The target was immunity protein 50 of a polymorphic toxin system from Chitinophaga, and the starting design was a 64-residue minibinder.

Target sequence: MSKEIIDKINSITKGLHFFEFSVLSYKKGILEIAGSKDMIYYRNIKIIFRDVYAIIGTLEWKIIPDELCVDVIPYEDAKDLTSGYWFYSDLSVFKFNCDDTLPTYIIAKTIELEEQLLAQYELE

Starting binder: MLEIRIIKIGDYEVTVEIDVDDDGRPYYAYILPYPKVPNFIIILFSDSDDEGLRMSKHALGVEN

Predicted structure:
Amino acid sequence: MSKEIIDKINSITKGLHFFEFSVLSYKKGILEIAGSKDMIYYRNIKIIFRDVYAIIGTLEWKIIPDELCVDVIPYEDAKDLTSGYWFYSDLSVFKFNCDDTLPTYIIAKTIELEEQLLAQYELE
Amino acid sequence: MLEIRIIKIGDYEVTVEIDVDDDGRPYYAYILPYPKVPNFIIILFSDSDDEGLRMSKHALGVEN
């Protein structure tokens, strides 16, 4: 499940020189992130994480051209980010590769993707 | 219902955003500065104030 979503997101960003992500909300354990080629005018995708444990990094970032924009990494590679908290086996660590800065990490149970092109004037 | 609480952990000021889920149970977001990287943050989520505080102290290196 997560692999299919990760592969789809990476497919959408493949070959782009510019693509930006921005956190929309993190209410009620649900993290929503917009992704866009032109955040001023459009939203191309929305990524939804559920049962979110942590966000570590920035609240907006850009892809690195010609690299995967997101991947799932082993807990062992991420456990020190939060100083050894108890880690439940159904959580995954999602690493977003960020241009000109350190990666942003999201620790959550599930990832979902909404693909849509919306003018920002149509968004709340 | 969003409530914002400012607390101190060591020398750090930490923002705690408190909301409720659909069942009326509290949900906490602890917003921490990332000590080693300017402009980076850590947001930790918990439904337990005690657990959220403990995790925040560990992440900031204030405890132990």

The site centred on target strand Y53 to I56 and the surrounding loops. The binder's fourth strand ran alongside, with I41, I43 and F45 making backbone hydrogen bonds to target G57, I55 and Y53. All structures and outcomes here were computed, so they are plausible predictions that no measurement has checked.

Round 1 evaluated Y34K, and the result was a far looser predicted binder than the starting design. Binder loop residue Y34 had only grazed target L81, yet with lysine the binder could not be placed reliably. So slight a contact did not explain the loss.

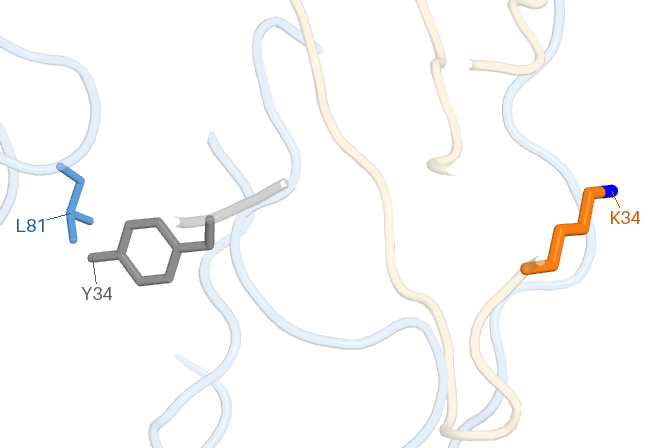
Y34K overlaid on the earlier pose near target L81, with the old side chain gray, the new one orange and target residues blue. Throughout, dashed lines are the polar contacts of just the one model drawn; the text follows the consensus of the predictions, so the two can differ.

The I43K variant, modelled in complex with the target, also seemed far weaker. In the fourth strand, binder I43 had rested against target Y26 and I55, and lysine left no dependable complex. Burying a charge against these largely nonpolar side chains was probably too costly.

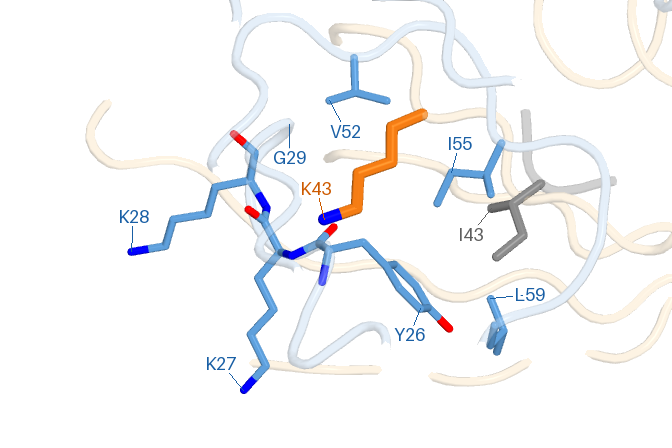
I43K overlaid on the earlier pose, with target residues including Y26, V52, I55 and L59.

When introduced into the binder, F40H improved predicted binding. Histidine kept this loop position's packing against target G57, T58 and L102 and added a hydrogen bond to T101. A flat ring with polar nitrogens apparently suited a patch that mixed hydroxyl groups with nonpolar surface. This variant became the running best.

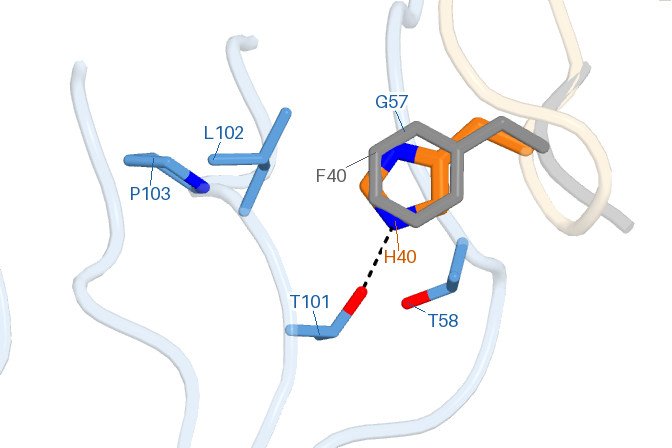
F40H beside target G57, T58, T101, L102 and P103.

With D19E, predicted binding was essentially unaffected. The longer side chain reached from the second strand to target K27, where aspartate had made no lasting contact. Meanwhile, the salt bridge to target K28 passed from binder D22 to D21. The rearrangement brought no clear advantage and was not kept.

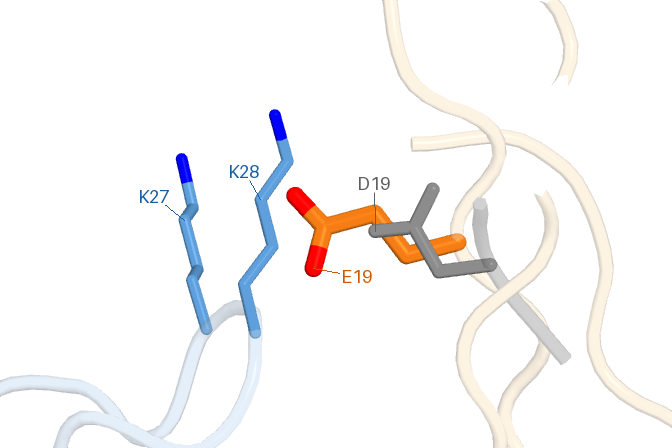
D19E beside target K27 and K28.

Round 5 tested I41T, giving a looser predicted binder than the running best. Threonine preserved the backbone bond to target G57 but lost the packing against L59, and binder Y27 lost its contacts with target G29. Strand pairing alone seemed insufficient here without a larger nonpolar side chain.

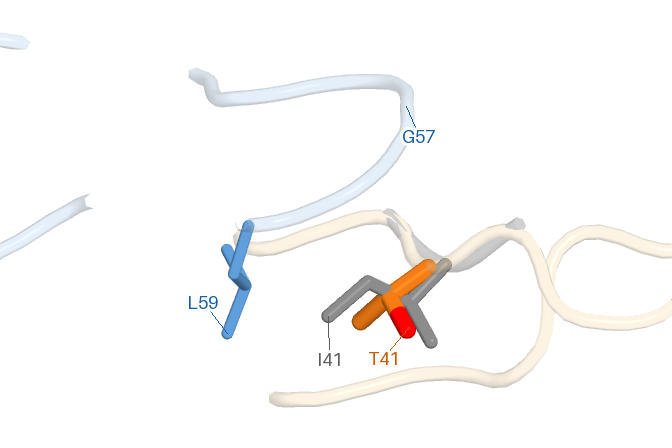
I41T beside target G57 and L59.

Modelled with the target, D22E/F45A appeared much weaker. Alanine retained the backbone bond to target Y53 but gave up the phenyl ring's packing against Y26, V52, Y53, A54 and I55. Binder loop position 22 lost its salt bridge to target K28, and binder E17 parted from target Y26. The missing ring was the likelier cause, although neither mutation was tested alone.

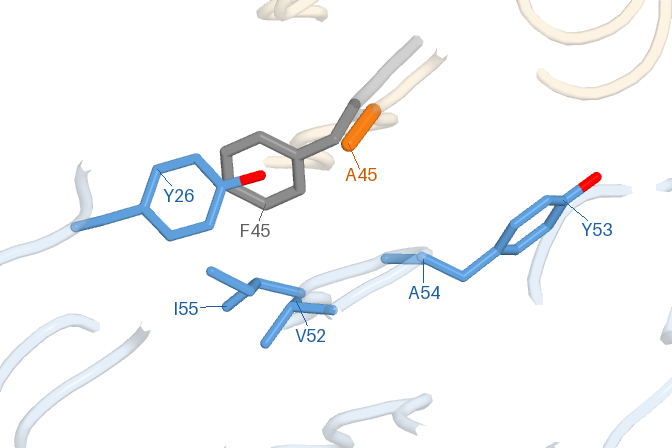
F45A among target Y26, V52, Y53, A54 and I55.

Introducing E3T/G52A improved computed binding, and both mutations were carried forward. Neither position, in the first strand and the helix respectively, touched the target steadily before or after. The binder even lost the D22 salt bridge to target K28 and a hydrogen bond from Y27 to the backbone of target G29, so contacts did not explain the gain. Alanine generally stabilizes helices relative to glycine, but neither mutation could be credited separately.

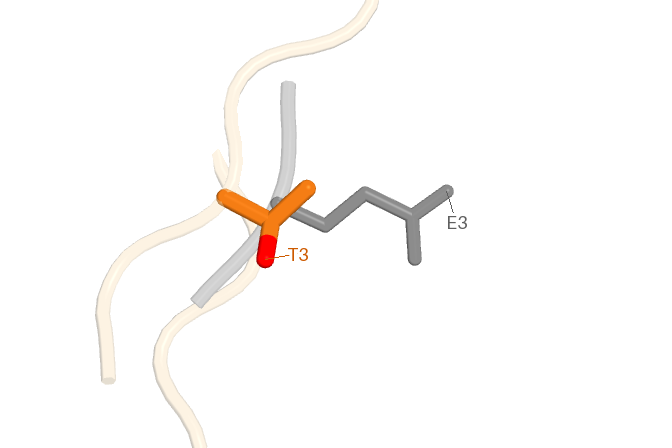
E3T, with no target residue near enough to draw.

As for I42D/L44S, predicted binding suffered badly, and no trustworthy complex emerged. In the fourth strand, I42 had lain against target I56, while L44 had brushed Y53 and A54. Aspartate and serine offer less nonpolar surface and are poorer strand formers, so either or both could have undermined the pairing.

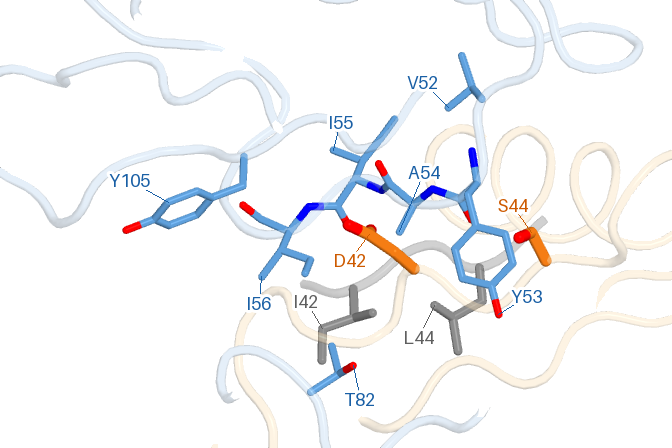
I42D/L44S overlaid on the earlier pose, with target residues including Y53, A54 and I56.

Round 9 examined Y34H, which yielded a tighter predicted binder and the new running best. By then, binder Y34 packed against target I56 and hydrogen-bonded to the backbone of L81. Histidine only skimmed I56, while binder H58 gained packing against target Y85. Given the earlier lysine result, a compact ring may have suited this loop and let the helix settle, but the local contacts alone did not explain the improvement.

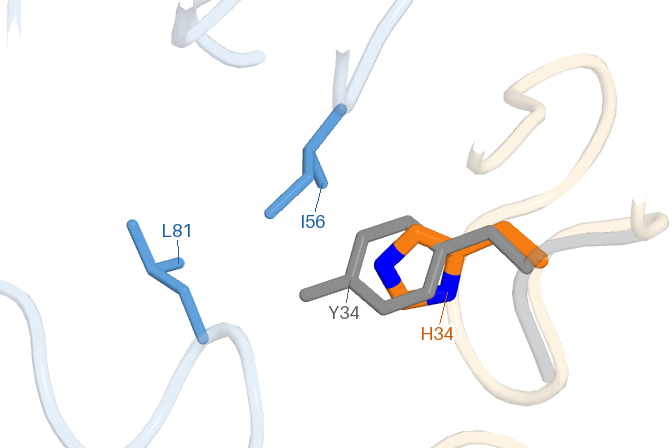
Y34H beside target I56 and L81.

The modelled V20E variant seemed no different as a binder and was set aside. Valine, in the second strand, had made no persistent target contact, whereas glutamate came with a backbone hydrogen bond to target K28. Such a bond may simply replace one to water, with little net benefit.

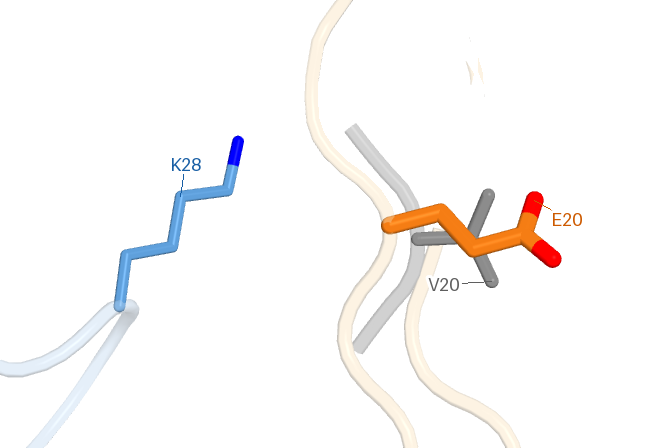
V20E beside target K28.

Placed in the running best, H40E/I41M impaired predicted binding. Glutamate still touched target G57 but lost the packing against T58 and L102 and the hydrogen bond to T101. Methionine preserved the contacts of I41 with target G57 and L59, while binder I43 slipped off target Y26. This pointed toward the loss of the ring at position 40, without isolating it.

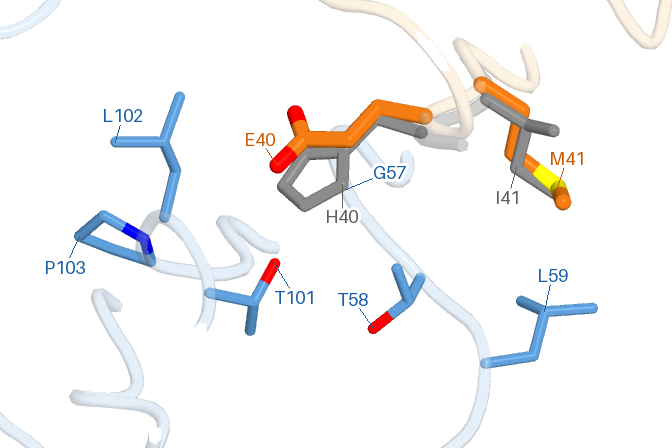
H40E/I41M with target residues including G57, T58, L59, T101 and L102.

In the case of E17L, computed binding hardly changed, and the mutation was not adopted. This second-strand position lost its hydrogen bond and packing with target Y26, which binder I43 also left. Binder Y27 shifted from target G29 to Y26 and K27, perhaps compensating.

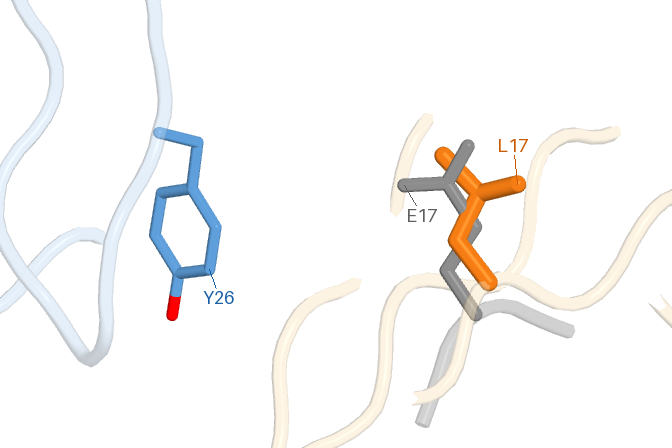
E17L beside target Y26.

Round 13 assessed Y27F, and the variant was predicted to bind about as tightly as the running best. Either ring on the third strand lay against target K28 and G29, suggesting that the hydroxyl was dispensable. Tyrosine stayed.

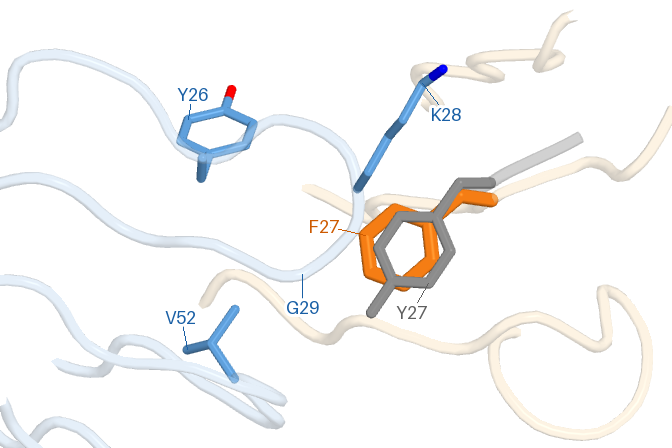
Y27F near target Y26, K28, G29 and V52.

In its modelled complex, the I31V variant looked neither stronger nor weaker and was dropped. Both side chains, on the third strand, only brushed target Y26, so removing a methyl group probably sacrificed little.

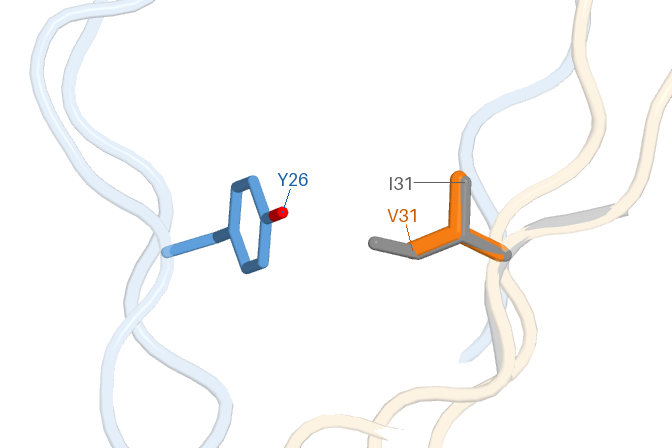
I31V beside target Y26.

Introducing F45M had no clear effect on predicted binding, so phenylalanine remained. Methionine held the backbone bond to target Y53 and packed against Y26, V52 and I55, though no longer Y53 or A54. Binder A29 and L44 picked up packing against target Y26 and A54, respectively. Set beside the alanine-containing variant, this suggested that nonpolar bulk mattered more than aromaticity.

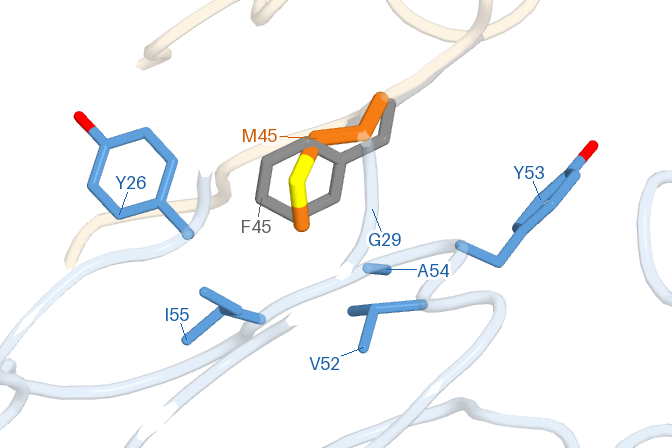
F45M among target Y26, G29, V52, Y53, A54 and I55.

With I43K/H58R, expected binding suffered severely, and the binder had no reliable placement. Previously, I43 had packed against target Y26 and I55, while helix residue H58 had touched target S83 and Y85 and hydrogen-bonded to the S83 backbone. I43K alone had been similarly damaging, so it probably sufficed here, leaving arginine's effect unknown.

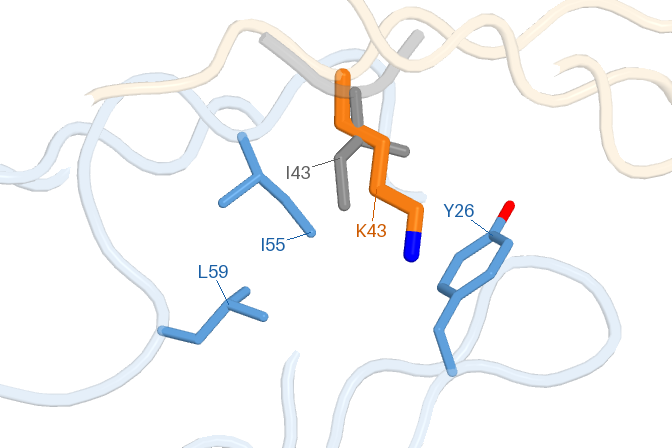
I43K near target Y26, I55 and L59.

Round 17 evaluated I43L/H58W, which roughly matched the running best in predicted binding and was not retained. Leucine reproduced the contacts with target Y26 and I55, and tryptophan those with S83 and Y85, hydrogen bonds included. Both apparently conserved the relevant chemistry: an aliphatic side chain at 43 and a hydrogen-bonding ring at 58.

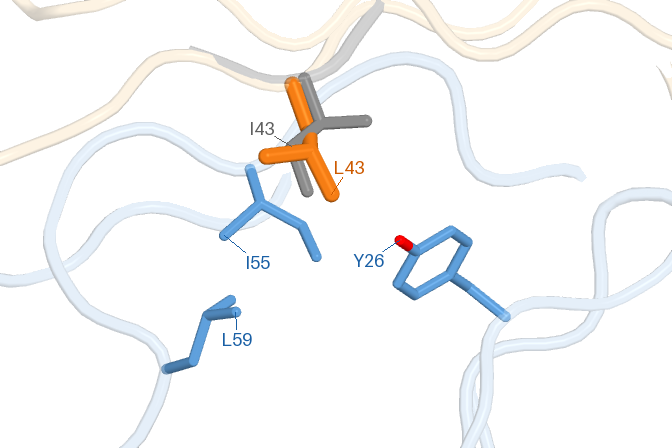
I43L near target Y26, I55 and L59.

The Y27D variant, modelled with the target, seemed about equally strong and did not replace the running best. Aspartate kept contact with target K28 but not G29. A negative charge near that lysine might have offset the lost ring, although no salt bridge appeared.

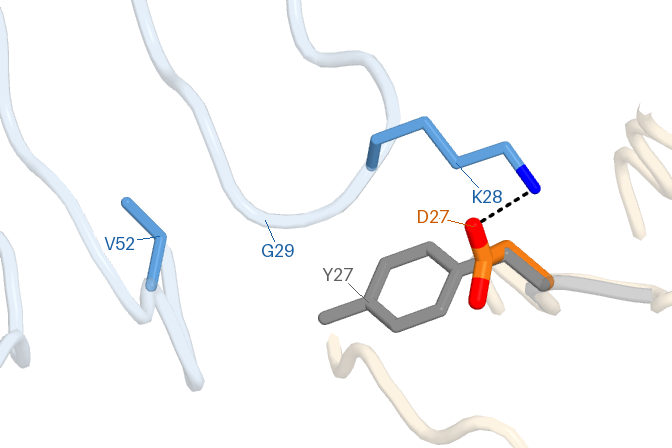
Y27D near target K28, G29 and V52.

The best design overall came from round 9 and carried E3T/Y34H/F40H/G52A. It was predicted to bind far better than the start, with a confidently modelled interface that also included binder L44 against target W86 and a hydrogen bond from binder E51 to target Y88.

Final binder: MLTIRIIKIGDYEVTVEIDVDDDGRPYYAYILPHPKVPNHIIILFSDSDDEALRMSKHALGVEN

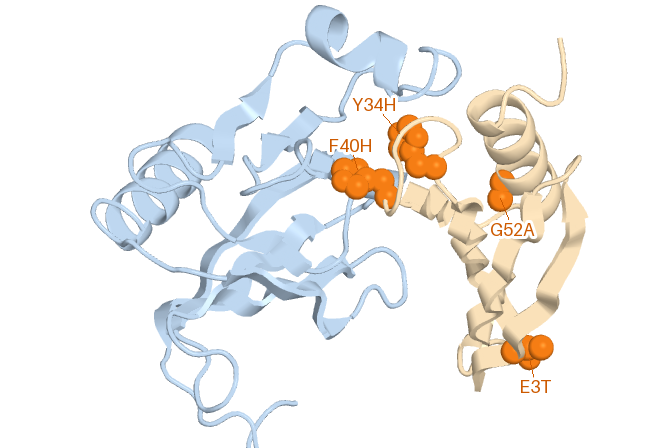
The final complex, with the target pale blue, the binder pale orange and the side chains of E3T/Y34H/F40H/G52A as orange spheres.

For this target, the predictions favored a binder strand paired with target Y53, I55 and G57 and lined with substantial nonpolar side chains. That meant isoleucine at binder positions 41 and 42, isoleucine or leucine at 43, and phenylalanine or methionine at 45. Around this core, they favored histidine at 40, within hydrogen-bonding reach of target T101, and histidine at 34. Histidine or tryptophan served at 58 against target S83 and Y85, and T3 and A52 helped as a pair without steady target contact.

Binder positions 17, 19, 20, 27 and 31 tolerated the mutations tried but offered no clear gain. The predictions argued against lysine at 34 or 43 and threonine at 41. Less certainly, because these came in pairs, they also disfavored glutamate at 40, small polar residues at 42 and 44, and alanine at 45.